Designing a minibinder for a charged surface on a Desulfuromonadales protein

How does a small helical protein hold on to a surface where arginines and glutamates lie among aromatic and aliphatic side chains? Burying a charge costs it its water, and an oppositely charged partner may or may not repay that loss. Our target, a zinc- or iron-chelating domain-containing protein from Desulfuromonadales, poses this problem.

The target sequence is MTSPHSLEHSWQTILARLTTEVAALPDAERRWLEARIDRIERLQGRMHDFFLSVGGSELCRDCLGACCARGLHHVTLANLLAFLLRNDPVPQPDFSSTCPLLGPGGCLWSPQRRPFNCVTFLCEAVEERLDAAQREEFYHLEKELRALYLEYDRRYAGSSLRGIWIAADRLASRNFLDRR

The starting binder, 69 residues long, is MEEVRRVINEFYDRYYYAGGRRVSREALEEVREELRRAYRQIPRGSRSIRRYMEMILEEVEEELEEKDR

Folding the sequences together gives this model.
């Protein structure tokens, strides 16, 4: 059984390794990444607007964020790079809470930087409030967003849409930013 | 659905809790059957949660294939 201290240590190890690798990135590679991060952030903002438009925040308050329990598992390389490339601090997870990314006022991560699965998942209560045209546009945006995340998966040994933990587990002796 | 959410949470607690801990082949097969059953219960209008469950099932299948090596 992995203890909270062991999980926190593993997380800090991932962050330390990736921080070192980001510091060594060539300028051209940095620009390639930043362009995709900008597109990801814009798409995630648009998708979050659908959630807000139907009172999603109020619904999640009522259910106490039950679906948020898995956010840390969904964090990917792309998500961490959005912070590290901009020298923004990654919000410190609380490994004692139901979702380590959840704070007293809600998710510590802005919608633009949340994991793919956290942005694209709509519980039944929220999805039912969207009309047919809204759902179709939301699903279309999901397809575009998925394609951007998959560009990272195709390019980097340490990237998996299934999460940074899975990627790290399968990395063996390679670095996260080793090209495939 | 409450059941679908419960099954998803149990999967992560048993398989990926605290950094991707792995389970026995037998336990993973039980989880796969629970996930399949929950998947069949997903309402027609719940496309997002259906896609999410499909991702989880694919991951379980890959892990079972790895155990066969």
């Amino acid at each position: 059984m992995t203890s909270p201290h062991s999980l926190e240590h593993s997380w800090q190890t991932i962050l330390a390794r990736l921080t070192t690798e980001v510091a060594a990135l060539p300028d051209a590679e940095r620009r390639w990444l930043e362009a995709r991060i900008d597109r990801i952030e814009r798409l995630q903002g648009r998708m979050h607007d659908f959630f807000l438009s139907v009172g999603g925040s109020e619904l999640c308050r009522d259910c106490l964020g039950a679906c948020c329990a898995r956010g840390l598992h969904h964090v990917t390389l792309a998500n961490l790079l959005a912070f590290l490339l901009r020298n923004d601090p990654v919000p410190q997870p609380d490994f004692s809470s139901t979702c380590p990314l959840l704070g007293p006022g809600g998710c510590l991560w802005s919608p633009q930087r949340r994991p793919f699965n956290c942005v694209t998942f709509l519980c039944e209560a929220v999805e039912e409030r969207l009309d047919a045209a809204q759902r179709e546009e939301f699903y279309h945006l999901e397809k575009e967003l998925r394609a951007l995340y998959l560009e990272y998966d195709r390019r980097y040994a340490g990237s998996s849409l299934r999460g940074i933990w899975i990627a790290a587990d399968r990395l063996a002796s390679r670095n996260f930013l080793d090209r495939r | 659905m409450e059941e679908v959410r419960r099954v998803i949470n149990e999967f992560y607690d048993r398989y990926y809790y605290a950094g991707g801990r792995r389970v026995s082949r037998e336990a993973l097969e039980e989880v796969r059957e629970e996930l399949r059953r929950a998947y069949r219960q997903i309402p027609r209008g719940s496309r997002s949660i259906r896609r999410y469950m499909e991702m989880i099932l694919e991951e379980v299948e890959e892990e079972l294939e790895e155990k066969d090596r």

Every structure here is a prediction, and every verdict on binding is computed from those structures, not measured. Each variant is built from and compared with the reference, the best design so far. At first that is the starting binder, which the modelling cannot place reliably on the target.

What does M55D do to predicted affinity? It raises it greatly. With methionine there is no dependable pose to inspect, whereas the aspartate, on binder helix 4, forms a salt bridge with target R146. That pairing plausibly anchors the helix. This variant becomes the reference.

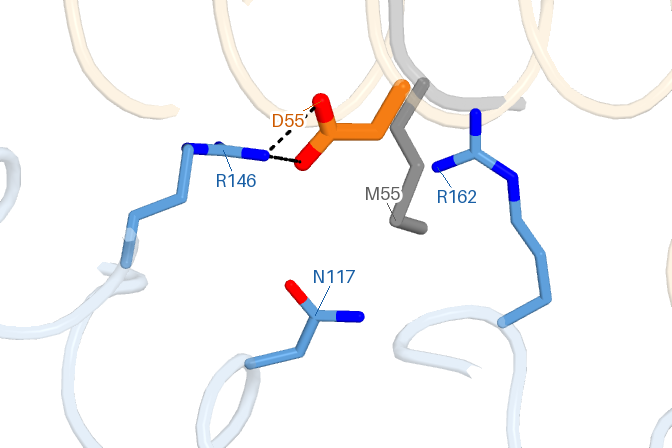
M55D near target N117, R146 and R162, with the old side chain gray, the new one orange and target residues blue. Dashes in these pictures mark polar contacts in a single prediction; some don't hold up in repeat predictions, and the text doesn't count them.

Do Y12F, Y17G and R22N together weaken or strengthen the modelled grip? Neither; it is essentially unchanged. On binder helix 1, phenylalanine lies against target R70, H73 and H74 just as tyrosine does, suggesting that the ring matters more than its hydroxyl. Glycine in the loop gives up a backbone hydrogen bond and most of the contact with target T2, and position 22 has no consistent partner either way. The reference stays.

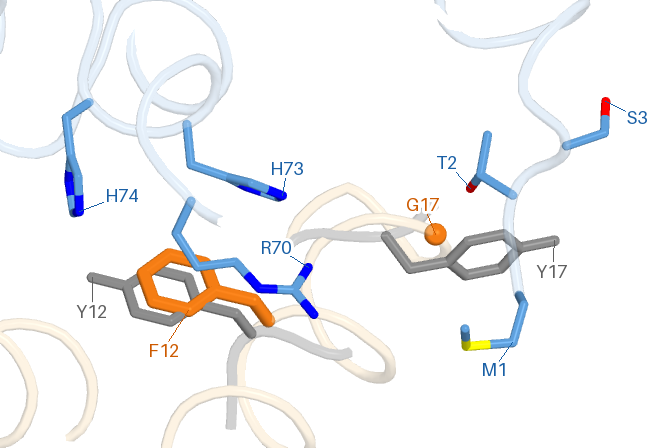
Y12F and Y17G with target M1, T2, S3, R70, H73 and H74.

Is the E63Y variant expected to bind better or worse than the reference? About the same. Helix 4 loses a salt bridge to target R170, and the tyrosine only grazes target I166 and R170. Meanwhile binder Y16 gains a hydrogen bond to the target's H73 backbone and contact with W165, which may offset the loss. We leave this substitution behind.

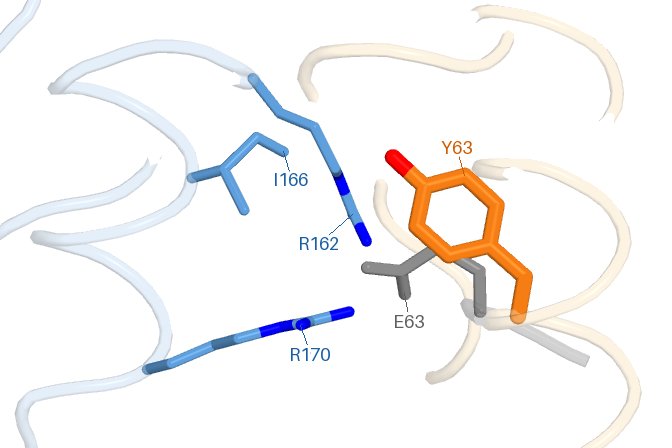
E63Y with target R162, I166 and R170.

What happens to computed affinity with Y17L, D55S and E62D? It falls sharply. Leucine loses the backbone hydrogen bond to target T2, serine cannot sustain the salt bridge to target R146, and the shorter acid at 62 still pairs with target R162. The broken bridge is the likeliest culprit, though this variant cannot separate the substitutions. None is kept.

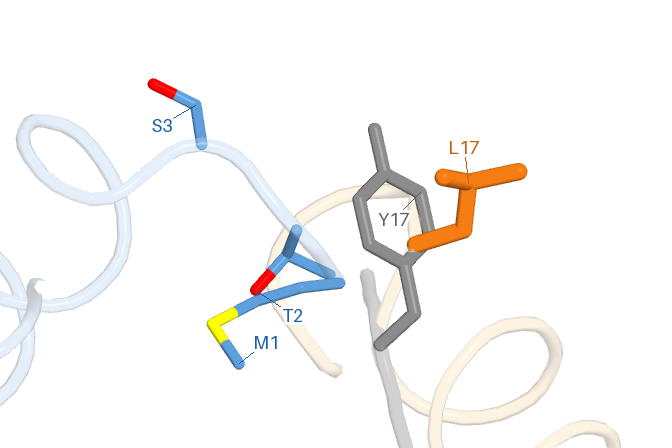
Y17L with target M1, T2 and S3.

Do R5M, Y17G and S46L loosen or tighten the predicted hold? They tighten it. On helix 1, methionine rests on target F121, where arginine has no steady partner. In the loop before helix 4, leucine settles against target E124 and E127, which serine only brushes; even glutamates have carbon stems that can meet a nonpolar neighbour. Glycine 17 leaves target T2 and skims H73, W165 and I166. Binder I49 also gains contact with target C123 and E124, while binder D13 loses its bridge to target R70. Added nonpolar contact may explain the gain, but the credit is shared, and all three substitutions enter the reference.

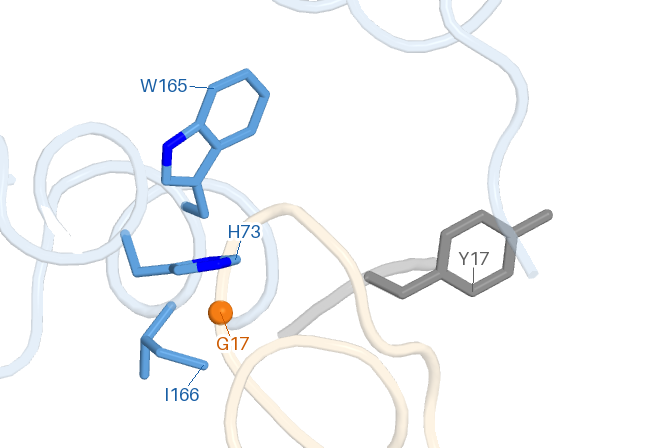
Y17G with target H73, W165 and I166, the old binder laid onto the new pose.

Should we expect better or worse binding from L46K? Worse. Lysine does form salt bridges with target E124 and E128, but the contact with E127 goes, as does binder R47's backbone hydrogen bond to that residue. Exposed charge pairs apparently fail to make up for leucine's fit, so leucine stays.

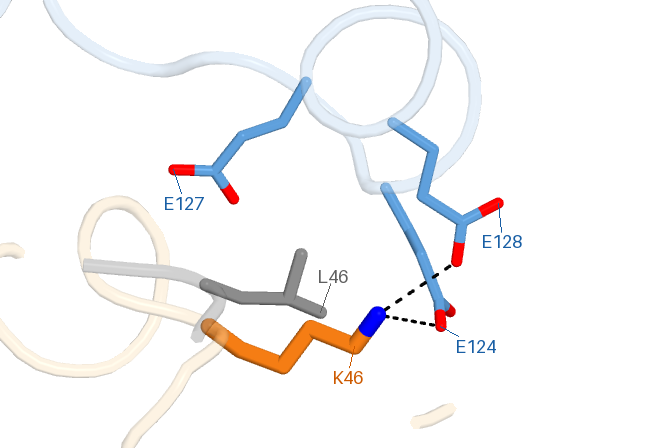
L46K with target E124, E127 and E128.

What do I8W, A18N and Y52Q do to modelled affinity? They reduce it greatly. Tryptophan 8 touches target R70, as isoleucine does. Asparagine 18 loses alanine's backbone hydrogen bond to target H73 and its contact with W165. Glutamine 52, on helix 4, still reaches target N117 and F121 but lacks tyrosine's hydrogen bonds and packing with R70 and H74. Losing that ring looks costly, although it is not tested alone. We keep the reference.

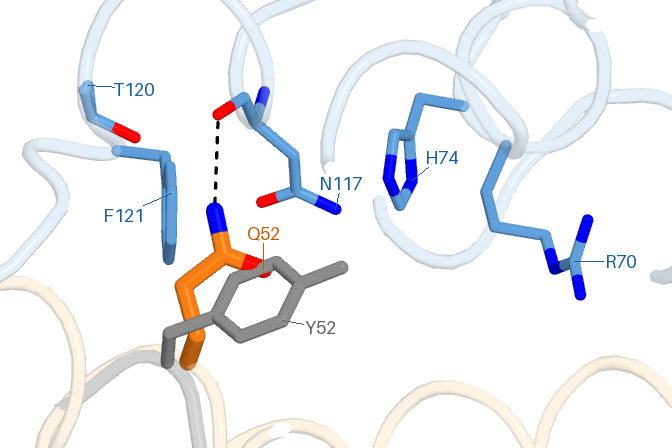
Y52Q with target R70, H74, N117, T120 and F121.

Does I49V weaken or strengthen the computed grip? It weakens it. Isoleucine on helix 4 spans target F121, C123 and E124, while valine, one carbon smaller, reaches only F121. Binder Y52 also loses its hydrogen bond to target R70. The longer side chain seems to fill this spot better, and it remains.

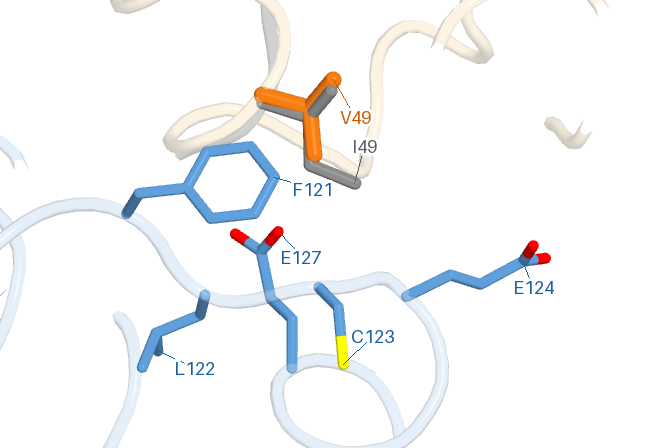
I49V with target F121, L122, C123, E124 and E127.

Is a variant combining Y12F, A18P and I49V predicted to bind better or worse? Neither; it roughly matches the reference. Valine again reaches only target F121, phenylalanine preserves tyrosine's contacts, and proline trades target H73 and W165 for the target's M1. Something evidently offsets the valine, perhaps a new salt bridge from binder E62 to target R170. The reference is unchanged.

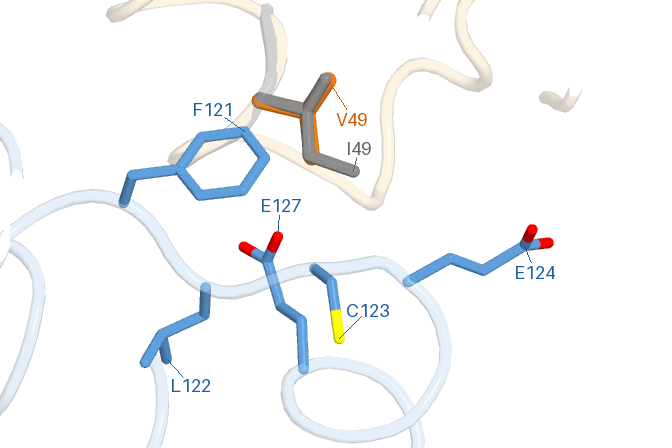
I49V with target F121, L122, C123, E124 and E127.

What does E63L do to predicted affinity? It raises it. Yet leucine gives up the salt bridge to target R170 and scarcely touches that residue, so its own contacts do not explain the gain. Elsewhere, binder M5 meets target C67, binder D13 regains target R70, and binder Y16 bonds to the target's H73 backbone. That last bond also appears with E63Y, without a net benefit, so it is hardly the whole story. E63L joins the reference.

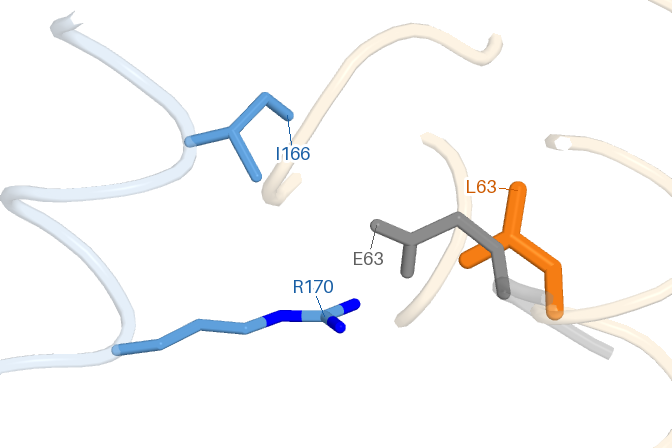
E63L with target I166 and R170.

Does L46R weaken or strengthen the modelled grip? It weakens it severely. Arginine forms salt bridges with target E124 and E127, which leucine simply lies against, and bonds to the target's L122 backbone. However, binder G45 loses its backbone hydrogen bond to target R135, and binder Y16 its bond to target H73. As with lysine, a long charged side chain seems to disturb the surrounding fit. We retain leucine.

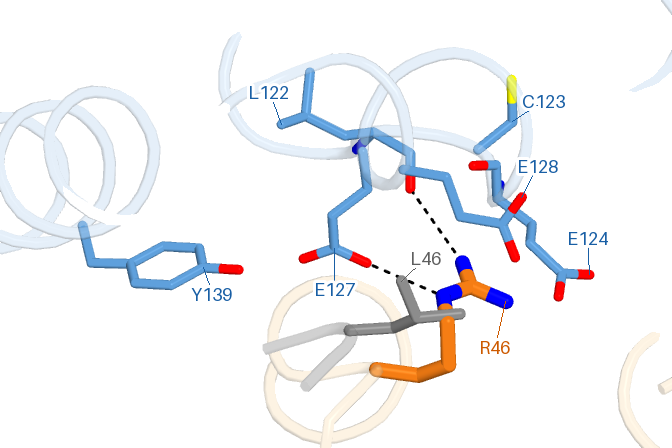
L46R with target L122, C123, E124, E127, E128 and Y139.

With A18E, G45D and L46E, is binding expected to be better or worse? Worse. Glutamate 18 reaches the target's M1, where alanine only skims target D169. Aspartate 45 loses glycine's backbone hydrogen bonds to target R135 and Y139, and glutamate 46 replaces leucine's packing with a negative charge beside target E124. Either loop substitution could account for the drop, and the set is discarded.

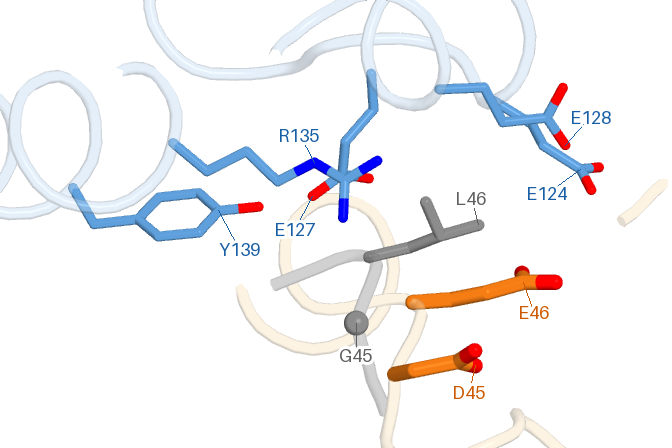
L46E and G45D with target E124, E127, E128, R135 and Y139.

What does D55S alone do to computed affinity? It reduces it. The salt bridge to target R146 disappears, and the short, neutral serine finds no lasting partner. This isolates the aspartate and supports its role as an anchor, so it stays.

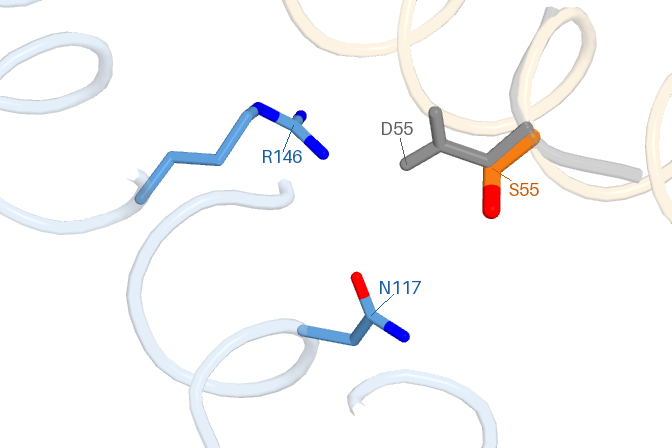
D55S with target N117 and R146.

Does L63V loosen or tighten the predicted hold? It loosens it. Both side chains are marginal to the interface, leucine near target R170 and valine near target I166, so direct contact explains little. Binder Y16, however, loses its hydrogen bonds to the target's H73 and R162 backbones and its contact with I166. Valine suits helices less well and might shift the binder. Leucine remains.

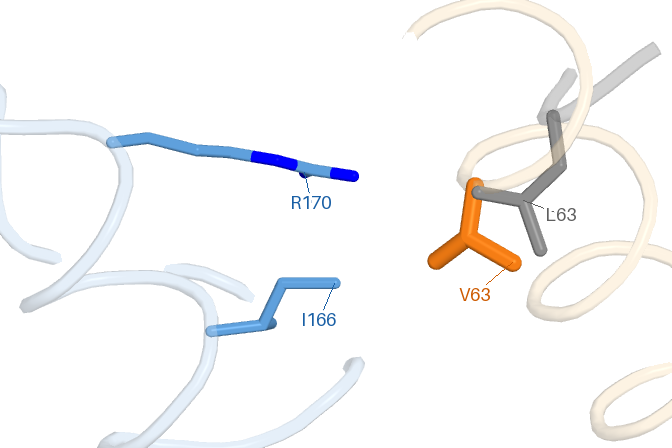
L63V with target I166 and R170.

Is the R21K variant expected to bind better or worse than the reference? Worse. On binder helix 2, lysine keeps the salt bridge to target D169 and even avoids arginine's closeness to the like-charged target R170. The cost may lie with binder Y16, which again loses its hydrogen bonds to target H73 and R162. Arginine is kept.

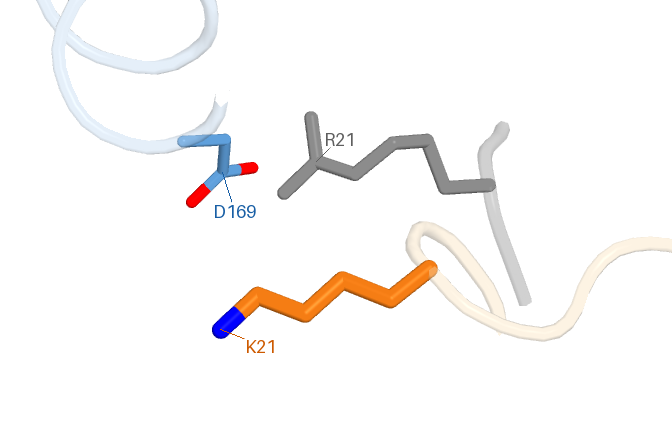
R21K with target D169, the old binder laid onto the new pose.

The best design overall is therefore the reference reached with E63L, carrying R5M, Y17G, S46L, M55D and E63L. Its interface is modelled with confidence, and its predicted binding is far better than the starting binder's.

Its sequence is MEEVMRVINEFYDRYYGAGGRRVSREALEEVREELRRAYRQIPRGLRSIRRYMEDILEEVEELLEEKDR

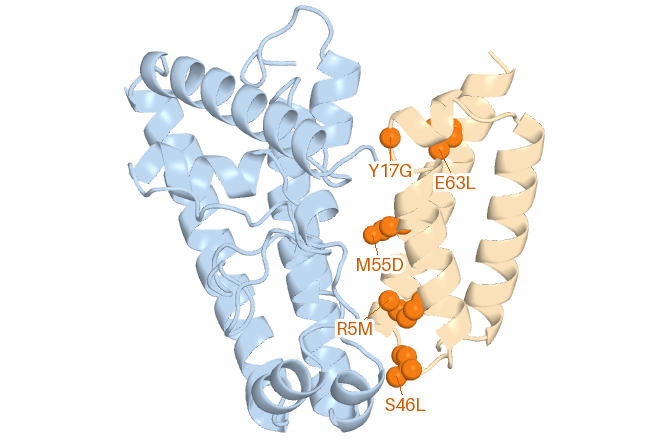
The final complex, with the target pale blue, the binder pale orange and side chains that differ from the start as orange spheres.

So what does this target want from a binder? The predictions most clearly favor an aspartate at binder position 55, facing target R146. They favor leucine at 46 against target E124 and E127, and isoleucine at 49 across target F121, C123 and E124. Aromatic rings appear to carry the histidine region: tyrosine or phenylalanine at 12, Y52 against target H74, N117 and F121, and Y16, never itself varied, against target H73, W165 and I166. Arginine is preferred to lysine at 21, opposite target D169, and leucine does best among the residues tried at 63, for unclear reasons.

The predictions argue against a charge at 46, against removing the acid at 55 and, less firmly, against shortening 49 or replacing G45 or Y52. On this surface, a salt bridge can accompany a gain or a loss in predicted binding, so judge each one together with the packing and backbone hydrogen bonds around it.